# Side-chain replacements in a minibinder against a DUF4325 domain

The starting design was a 92-residue minibinder, modelled with two helices and an N-terminal loop lying against a DUF4325 domain-containing protein from Ignavibacteriales.

Target sequence: MKLYIKDIVQDTYTNAAGFALLTVLKSHLTDGQSIILSFKDSAPTSSSFLNSSIGELLDDYGFNTFKKMIKFVDLSSTQSQVLKNYFQACDCKS

Starting design: SEDDDEEDDDALPEERRNRRYKMLFEVVSEVRGMYKKYGKKNVPAKDRLMVFLIVARLKKIYRRLKRKLKKNASKLSKLQKKLIKEIKKLLN

Hydrophobic side chains from both binder helices gathered around target Ala16, Phe19 and Ala20. Binder Arg16 and Arg20 formed salt bridges with an acidic patch comprising target Glu56, Asp59 and Asp60.

All structures and outcomes here came from prediction rather than measurement, and real binding may differ. Each round modified the running best and was compared with it.

## Round 1: p.Glu26Ser

The replacement p.Glu26Ser ranked higher and became the running best. In the binder's first helix, serine kept glutamate's hydrogen bond to target Asn15 and also nestled against that residue. A short, uncharged hydroxyl side chain may have suited this close approach better.

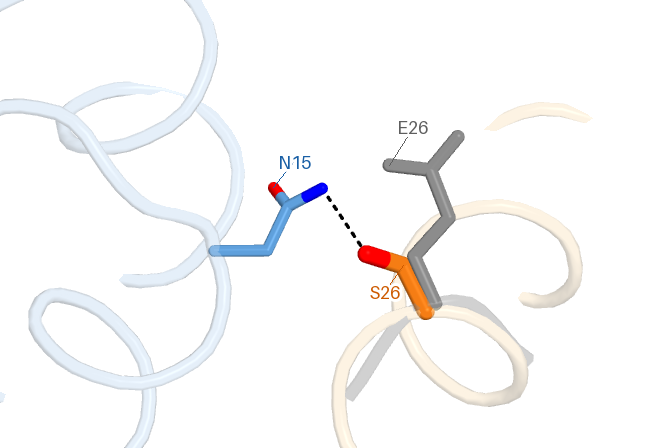
The p.Glu26Ser replacement beside target Asn15, with the old side chain gray, the new one orange and target residues blue. Only one of the repeated predictions is pictured each time, with dashes for its possible hydrogen bonds; the discussion ignores those that don't recur across predictions.

## Round 2: p.Leu24Val + p.Leu58Asn

With p.Leu24Val + p.Leu58Asn, the design ranked far lower and was dropped. The leucines, one on each binder helix, had both touched target Phe19, and the variant could not be placed reliably. Shortening one and making the other polar plausibly stripped hydrophobic cover from the ring, although their effects were not separated.

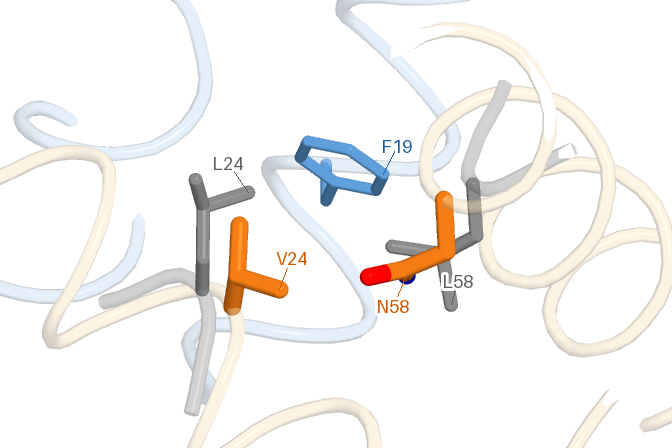
The p.Leu24Val + p.Leu58Asn variant overlaid on the earlier design's pose, with target Phe19.

## Round 3: p.Leu24Ala + p.Arg57Trp

The pair p.Leu24Ala + p.Arg57Trp came out far behind in the prediction and was discarded. Binder Leu24 had met target Phe19, while second-helix Arg57 had lain along target Phe19, Leu22, Thr23 and Lys26. No dependable arrangement emerged. Alanine's short reach, tryptophan's bulk or both could have been responsible.

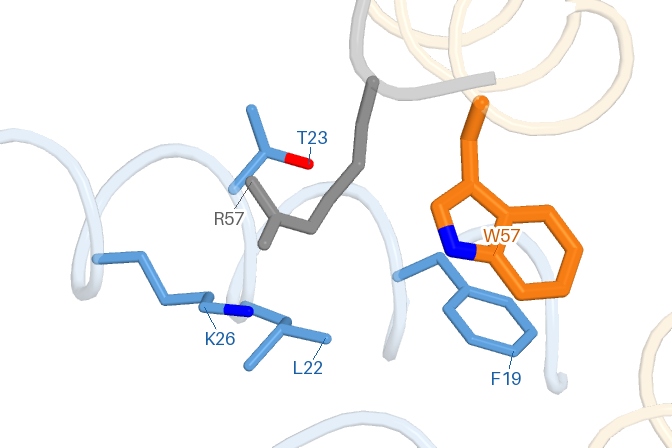
The p.Arg57Trp site with target Phe19, Leu22, Thr23 and Lys26.

## Round 4: p.Asp8Asn + p.Arg16Val

Combining p.Asp8Asn + p.Arg16Val was predicted to be strongly deleterious, so the running best stood. Binder loop position 8 had no lasting target contact either way. In the first helix, valine still touched target Asp59 but gave up arginine's salt bridge to it and a hydrogen bond to the target Cys90 backbone. Binder Leu12 and Arg19 also lost contacts, suggesting a wider disturbance.

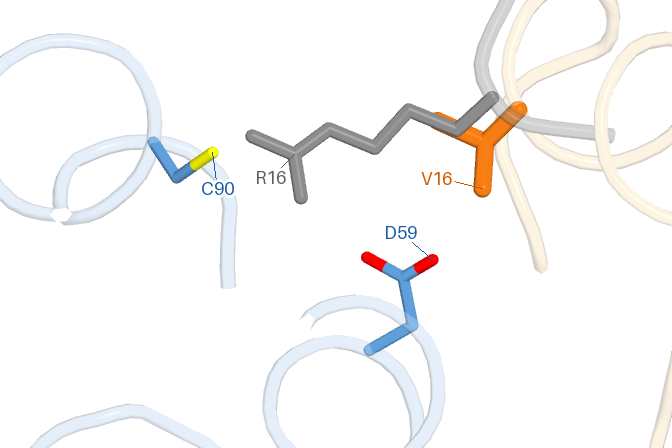
The p.Arg16Val site with target Asp59 and Cys90.

## Round 5: p.Glu7Ala + p.Asp8Asn

The design carrying p.Glu7Ala + p.Asp8Asn ranked higher, and both replacements were kept. Neither loop residue had engaged the target consistently, and afterwards Ala7 only grazed target Asp60. Removing negative charge near the acidic patch may have eased repulsion. Because Asn8 was tolerated here, Val16 became the likelier cause of the previous round's decline.

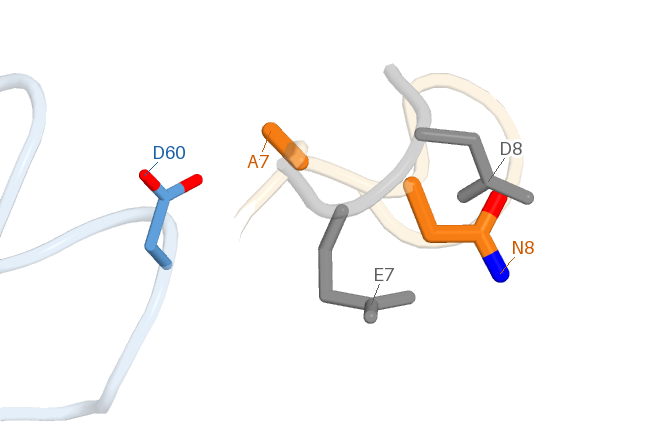
The p.Glu7Ala + p.Asp8Asn sites with target Asp60.

## Round 6: p.Asp5Ser + p.Leu53Gly

The pair p.Asp5Ser + p.Leu53Gly ranked much lower and was rejected. Binder loop position 5 moved from target Lys26 and Thr30 to a hydrogen bond with target Asp60. In the second helix, Leu53 had covered target Ala20, Thr23 and Val24, whereas glycine merely brushed Thr23. Lost hydrophobic contact and glycine's poor helix propensity were plausible causes, but the loop change may have contributed.

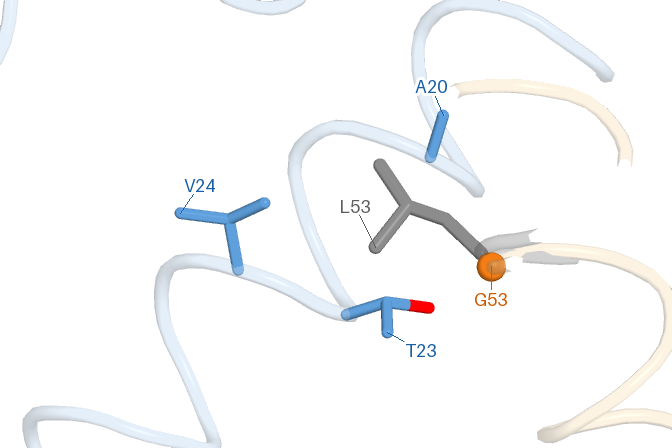
The p.Leu53Gly site with target Ala20, Thr23 and Val24.

## Round 7: p.Arg16Trp

On its own, p.Arg16Trp came out far behind and was not retained. Arginine had paired with target Asp59, and with tryptophan the binder's position became uncertain. A large, uncharged ring apparently fitted this acidic edge poorly, though size and charge effects could not be distinguished.

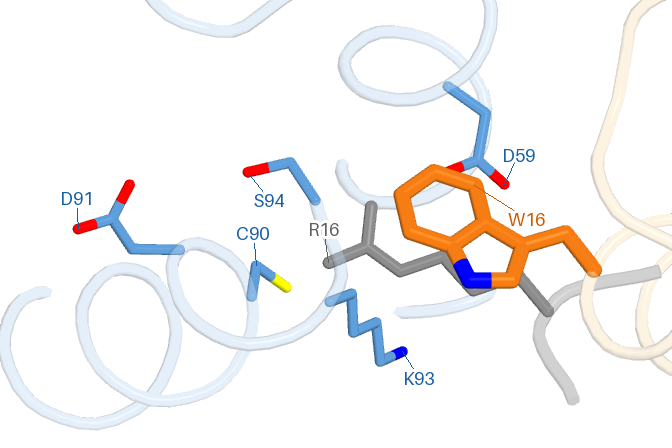
The p.Arg16Trp site with target Asp59, Cys90, Asp91, Lys93 and Ser94.

## Round 8: p.Leu12Phe

The replacement p.Leu12Phe was predicted to be strongly deleterious and was set aside. This binder loop position rested against target Asp59 with either side chain. Elsewhere, binder Arg19 left target Asn51 and binder Met50 reached target Ala17. These modest shifts did not explain so large a drop.

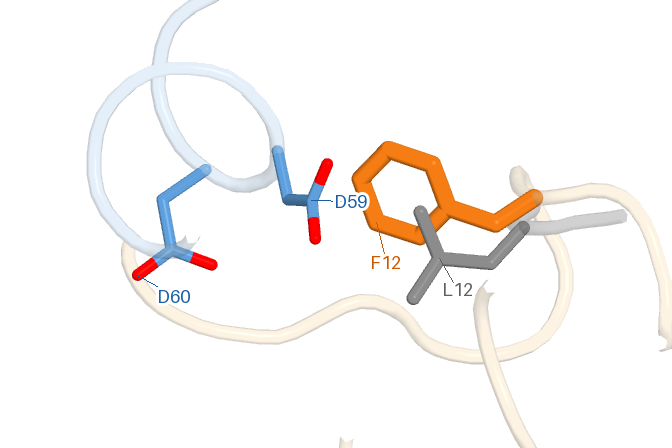
The p.Leu12Phe site with target Asp59 and Asp60.

## Round 9: p.Glu30Arg + p.Met50Ile + p.Arg63Lys

Together, p.Glu30Arg + p.Met50Ile + p.Arg63Lys ranked far lower, and none was kept. First-helix Arg30 retained glutamate's contact with target Ala16 and added target Thr14. Second-helix Ile50 stayed on target Ala20 but exchanged target Ala16 for Val9 and Gln10, while binder position 63 remained outside the interface. The charge reversal or isoleucine's branched shape may have been unfavorable, but the contacts identified no clear cause.

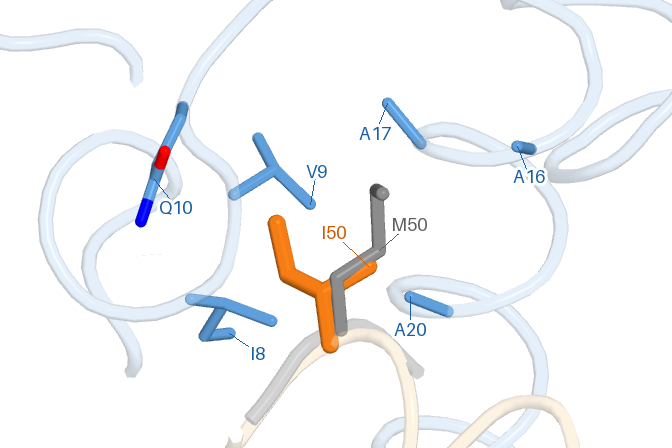
The p.Met50Ile site with target Ile8, Val9, Gln10, Ala16, Ala17 and Ala20.

## Round 10: p.Glu6Asp + p.Arg16Phe + p.Ile54Val

The combination p.Glu6Asp + p.Arg16Phe + p.Ile54Val was predicted to be roughly neutral, leaving the running best in place. Binder loop position 6 stayed marginal, and second-helix Val54 preserved isoleucine's contacts with target Ala16, Phe19 and Ala20. Phe16 lost the salt bridge to target Asp59, while binder Glu30 gained hydrogen bonds to target Asn15, possibly in compensation. That bridge was therefore dispensable here, and its loss alone might not explain the valine and tryptophan results.

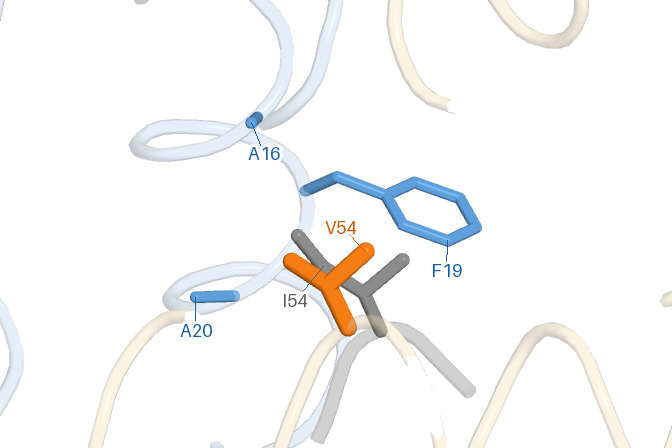
The p.Ile54Val site with target Ala16, Phe19 and Ala20.

## Round 11: p.Ala7Gly + p.Leu24Asn

With p.Ala7Gly + p.Leu24Asn, the design fell far behind in the prediction and was abandoned. Binder Gly7 lost alanine's faint contact with target Asp60. Polar Asn24 scarcely reached target Phe19, and binder Met23 also left the ring. This supported a need for leucine's hydrophobic reach at position 24, although that position was never changed alone.

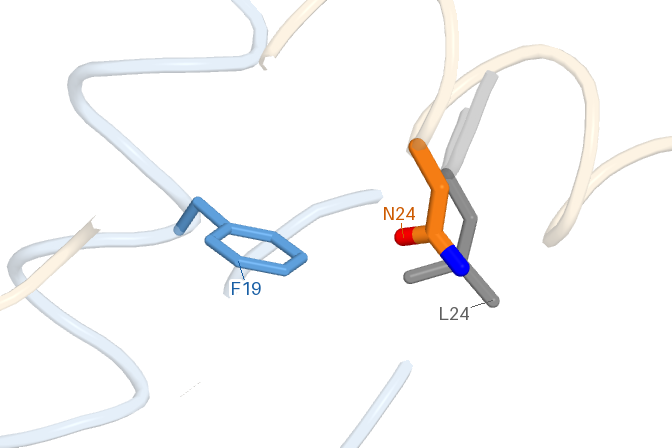
The p.Leu24Asn site with target Phe19.

## Round 12: p.Tyr38His + p.Arg57Gly + p.Tyr62Lys

The set p.Tyr38His + p.Arg57Gly + p.Tyr62Lys came out ahead and became the running best. Binder positions 38 and 62, on the first and second helices, stayed clear of the target. Gly57 only skimmed target Phe19 and Thr23, but arginine's positive charge no longer sat near target Lys26. Binder Met50 shifted from target Ala20 toward Val9 and Gln10. Relief of repulsion may have outweighed the lost packing, though no replacement could be credited individually.

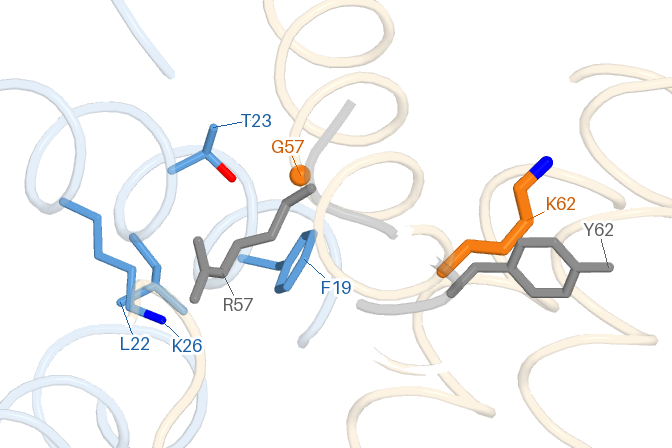
The p.Arg57Gly and p.Tyr62Lys sites with target Phe19, Leu22, Thr23 and Lys26.

## Round 13: p.Arg20Lys

The conservative replacement p.Arg20Lys ranked lower and was not adopted. From the first helix, arginine had bridged target Glu56 and Asp60, whereas lysine paired only with Glu56. Binder Met23 also lost contact with target Phe19. Arginine's longer reach and broad guanidinium group probably spanned the carboxylates better.

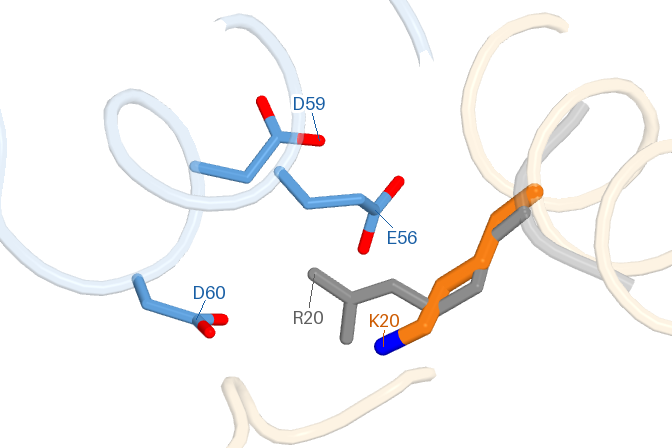
The p.Arg20Lys site with target Glu56, Asp59 and Asp60.

## Round 14: p.Arg20Gln + p.Glu30Gln + p.Leu53Met

Introducing p.Arg20Gln + p.Glu30Gln + p.Leu53Met was predicted to be strongly deleterious, and the running best was unchanged. Binder Gln20 offered target Glu56 a hydrogen bond in place of arginine's salt bridges. Gln30 kept glutamate's interactions with target Ala16, and Met53 added target Thr23 to leucine's contacts. Binder Met23 again left target Phe19. Given the lysine result, losing Arg20 was the likeliest contributor.

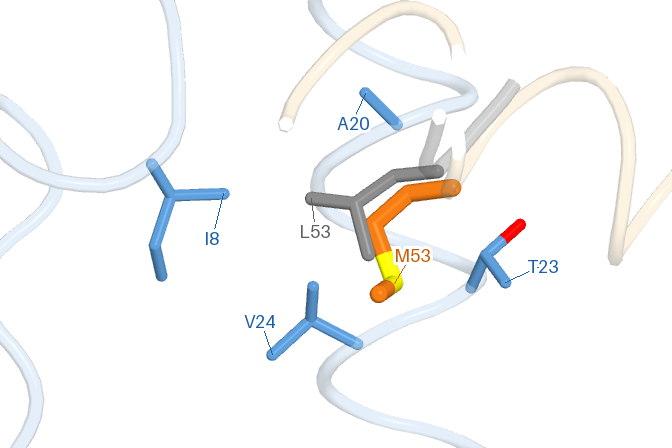
The p.Leu53Met site with target Ile8, Ala20, Thr23 and Val24.

## Round 15: p.Val27Ala

The replacement p.Val27Ala came out behind and was dropped. Valine in the first helix had touched target Asn15, Ala16 and Phe19, but alanine reached only Phe19. Binder Ser26 and Ile61 also lost packing against target Asn15 and Phe19, respectively. Valine's extra methyl groups appeared to fill space that supported the surrounding interface.

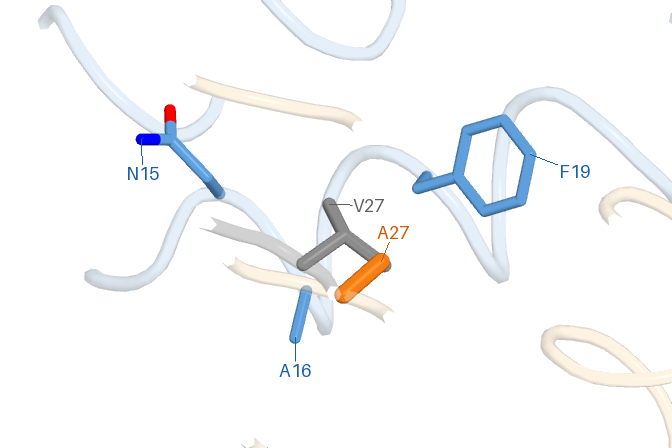
The p.Val27Ala site with target Asn15, Ala16 and Phe19.

## Round 16: p.Arg19Ile + p.Asp47Ile + p.Leu53Met

The variant p.Arg19Ile + p.Asp47Ile + p.Leu53Met ranked far lower and was discarded. Binder Arg19 had lightly touched target Asn51 and Asp59, binder Asp47 had grazed target Gln10, and Leu53 had covered target Ala20 and Val24. The new complex was too uncertain to interpret. Isoleucines may have suited these polar margins poorly, but Met53, present in another low-ranking variant, could not be excluded.

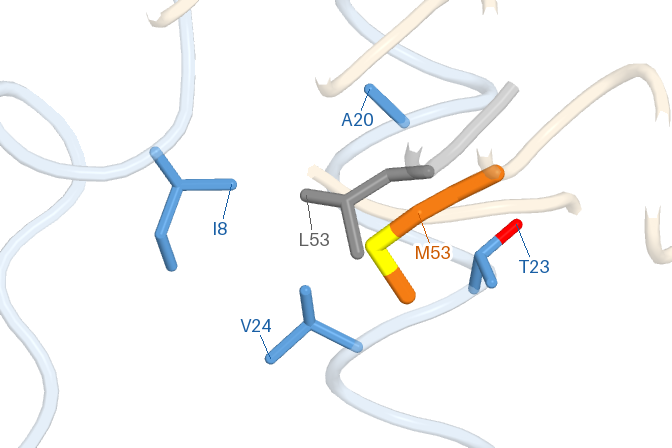
The p.Leu53Met site in the variant overlaid on the earlier design's pose, with target Ile8, Ala20, Thr23 and Val24.

## The overall best and what the predictions favored

The best design came from round 12 and carried p.Glu7Ala + p.Asp8Asn + p.Glu26Ser + p.Tyr38His + p.Arg57Gly + p.Tyr62Lys. It ranked far higher than the start, with a confidently predicted interface.

Final design: SEDDDEANDDALPEERRNRRYKMLFSVVSEVRGMYKKHGKKNVPAKDRLMVFLIVAGLKKIKRRLKRKLKKNASKLSKLQKKLIKEIKKLLN

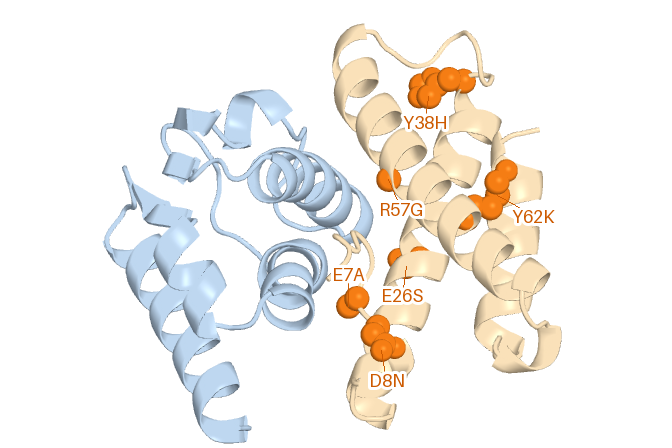
The whole final complex, with the target pale blue, the binder pale orange and side chains differing from the start as orange spheres.

The predictions favored aliphatic cover of target Phe19, supplied by binder Met23, Leu24, Val27, Ile54, Leu58 and Ile61, with Met50 and Leu53 extending the hydrophobic surface. At the acidic patch, they favored arginine at binder position 20, spanning target Glu56 and Asp60. Binder Leu12 and Arg16 were the safest choices beside target Asp59, although Phe16 was tolerated in one combination. Small, polar binder Ser26 suited target Asn15, while binder Glu30 and Lys46 supplied hydrogen bonds to target Ala16 and Gln10.

Less certainly, the predictions favored removing like charges, both from the binder loop near target Asp60 and from binder position 57 near target Lys26. They argued against shrinking binder Val27, shortening Leu24 or making it polar, and placing phenylalanine at binder position 12 or tryptophan at position 16.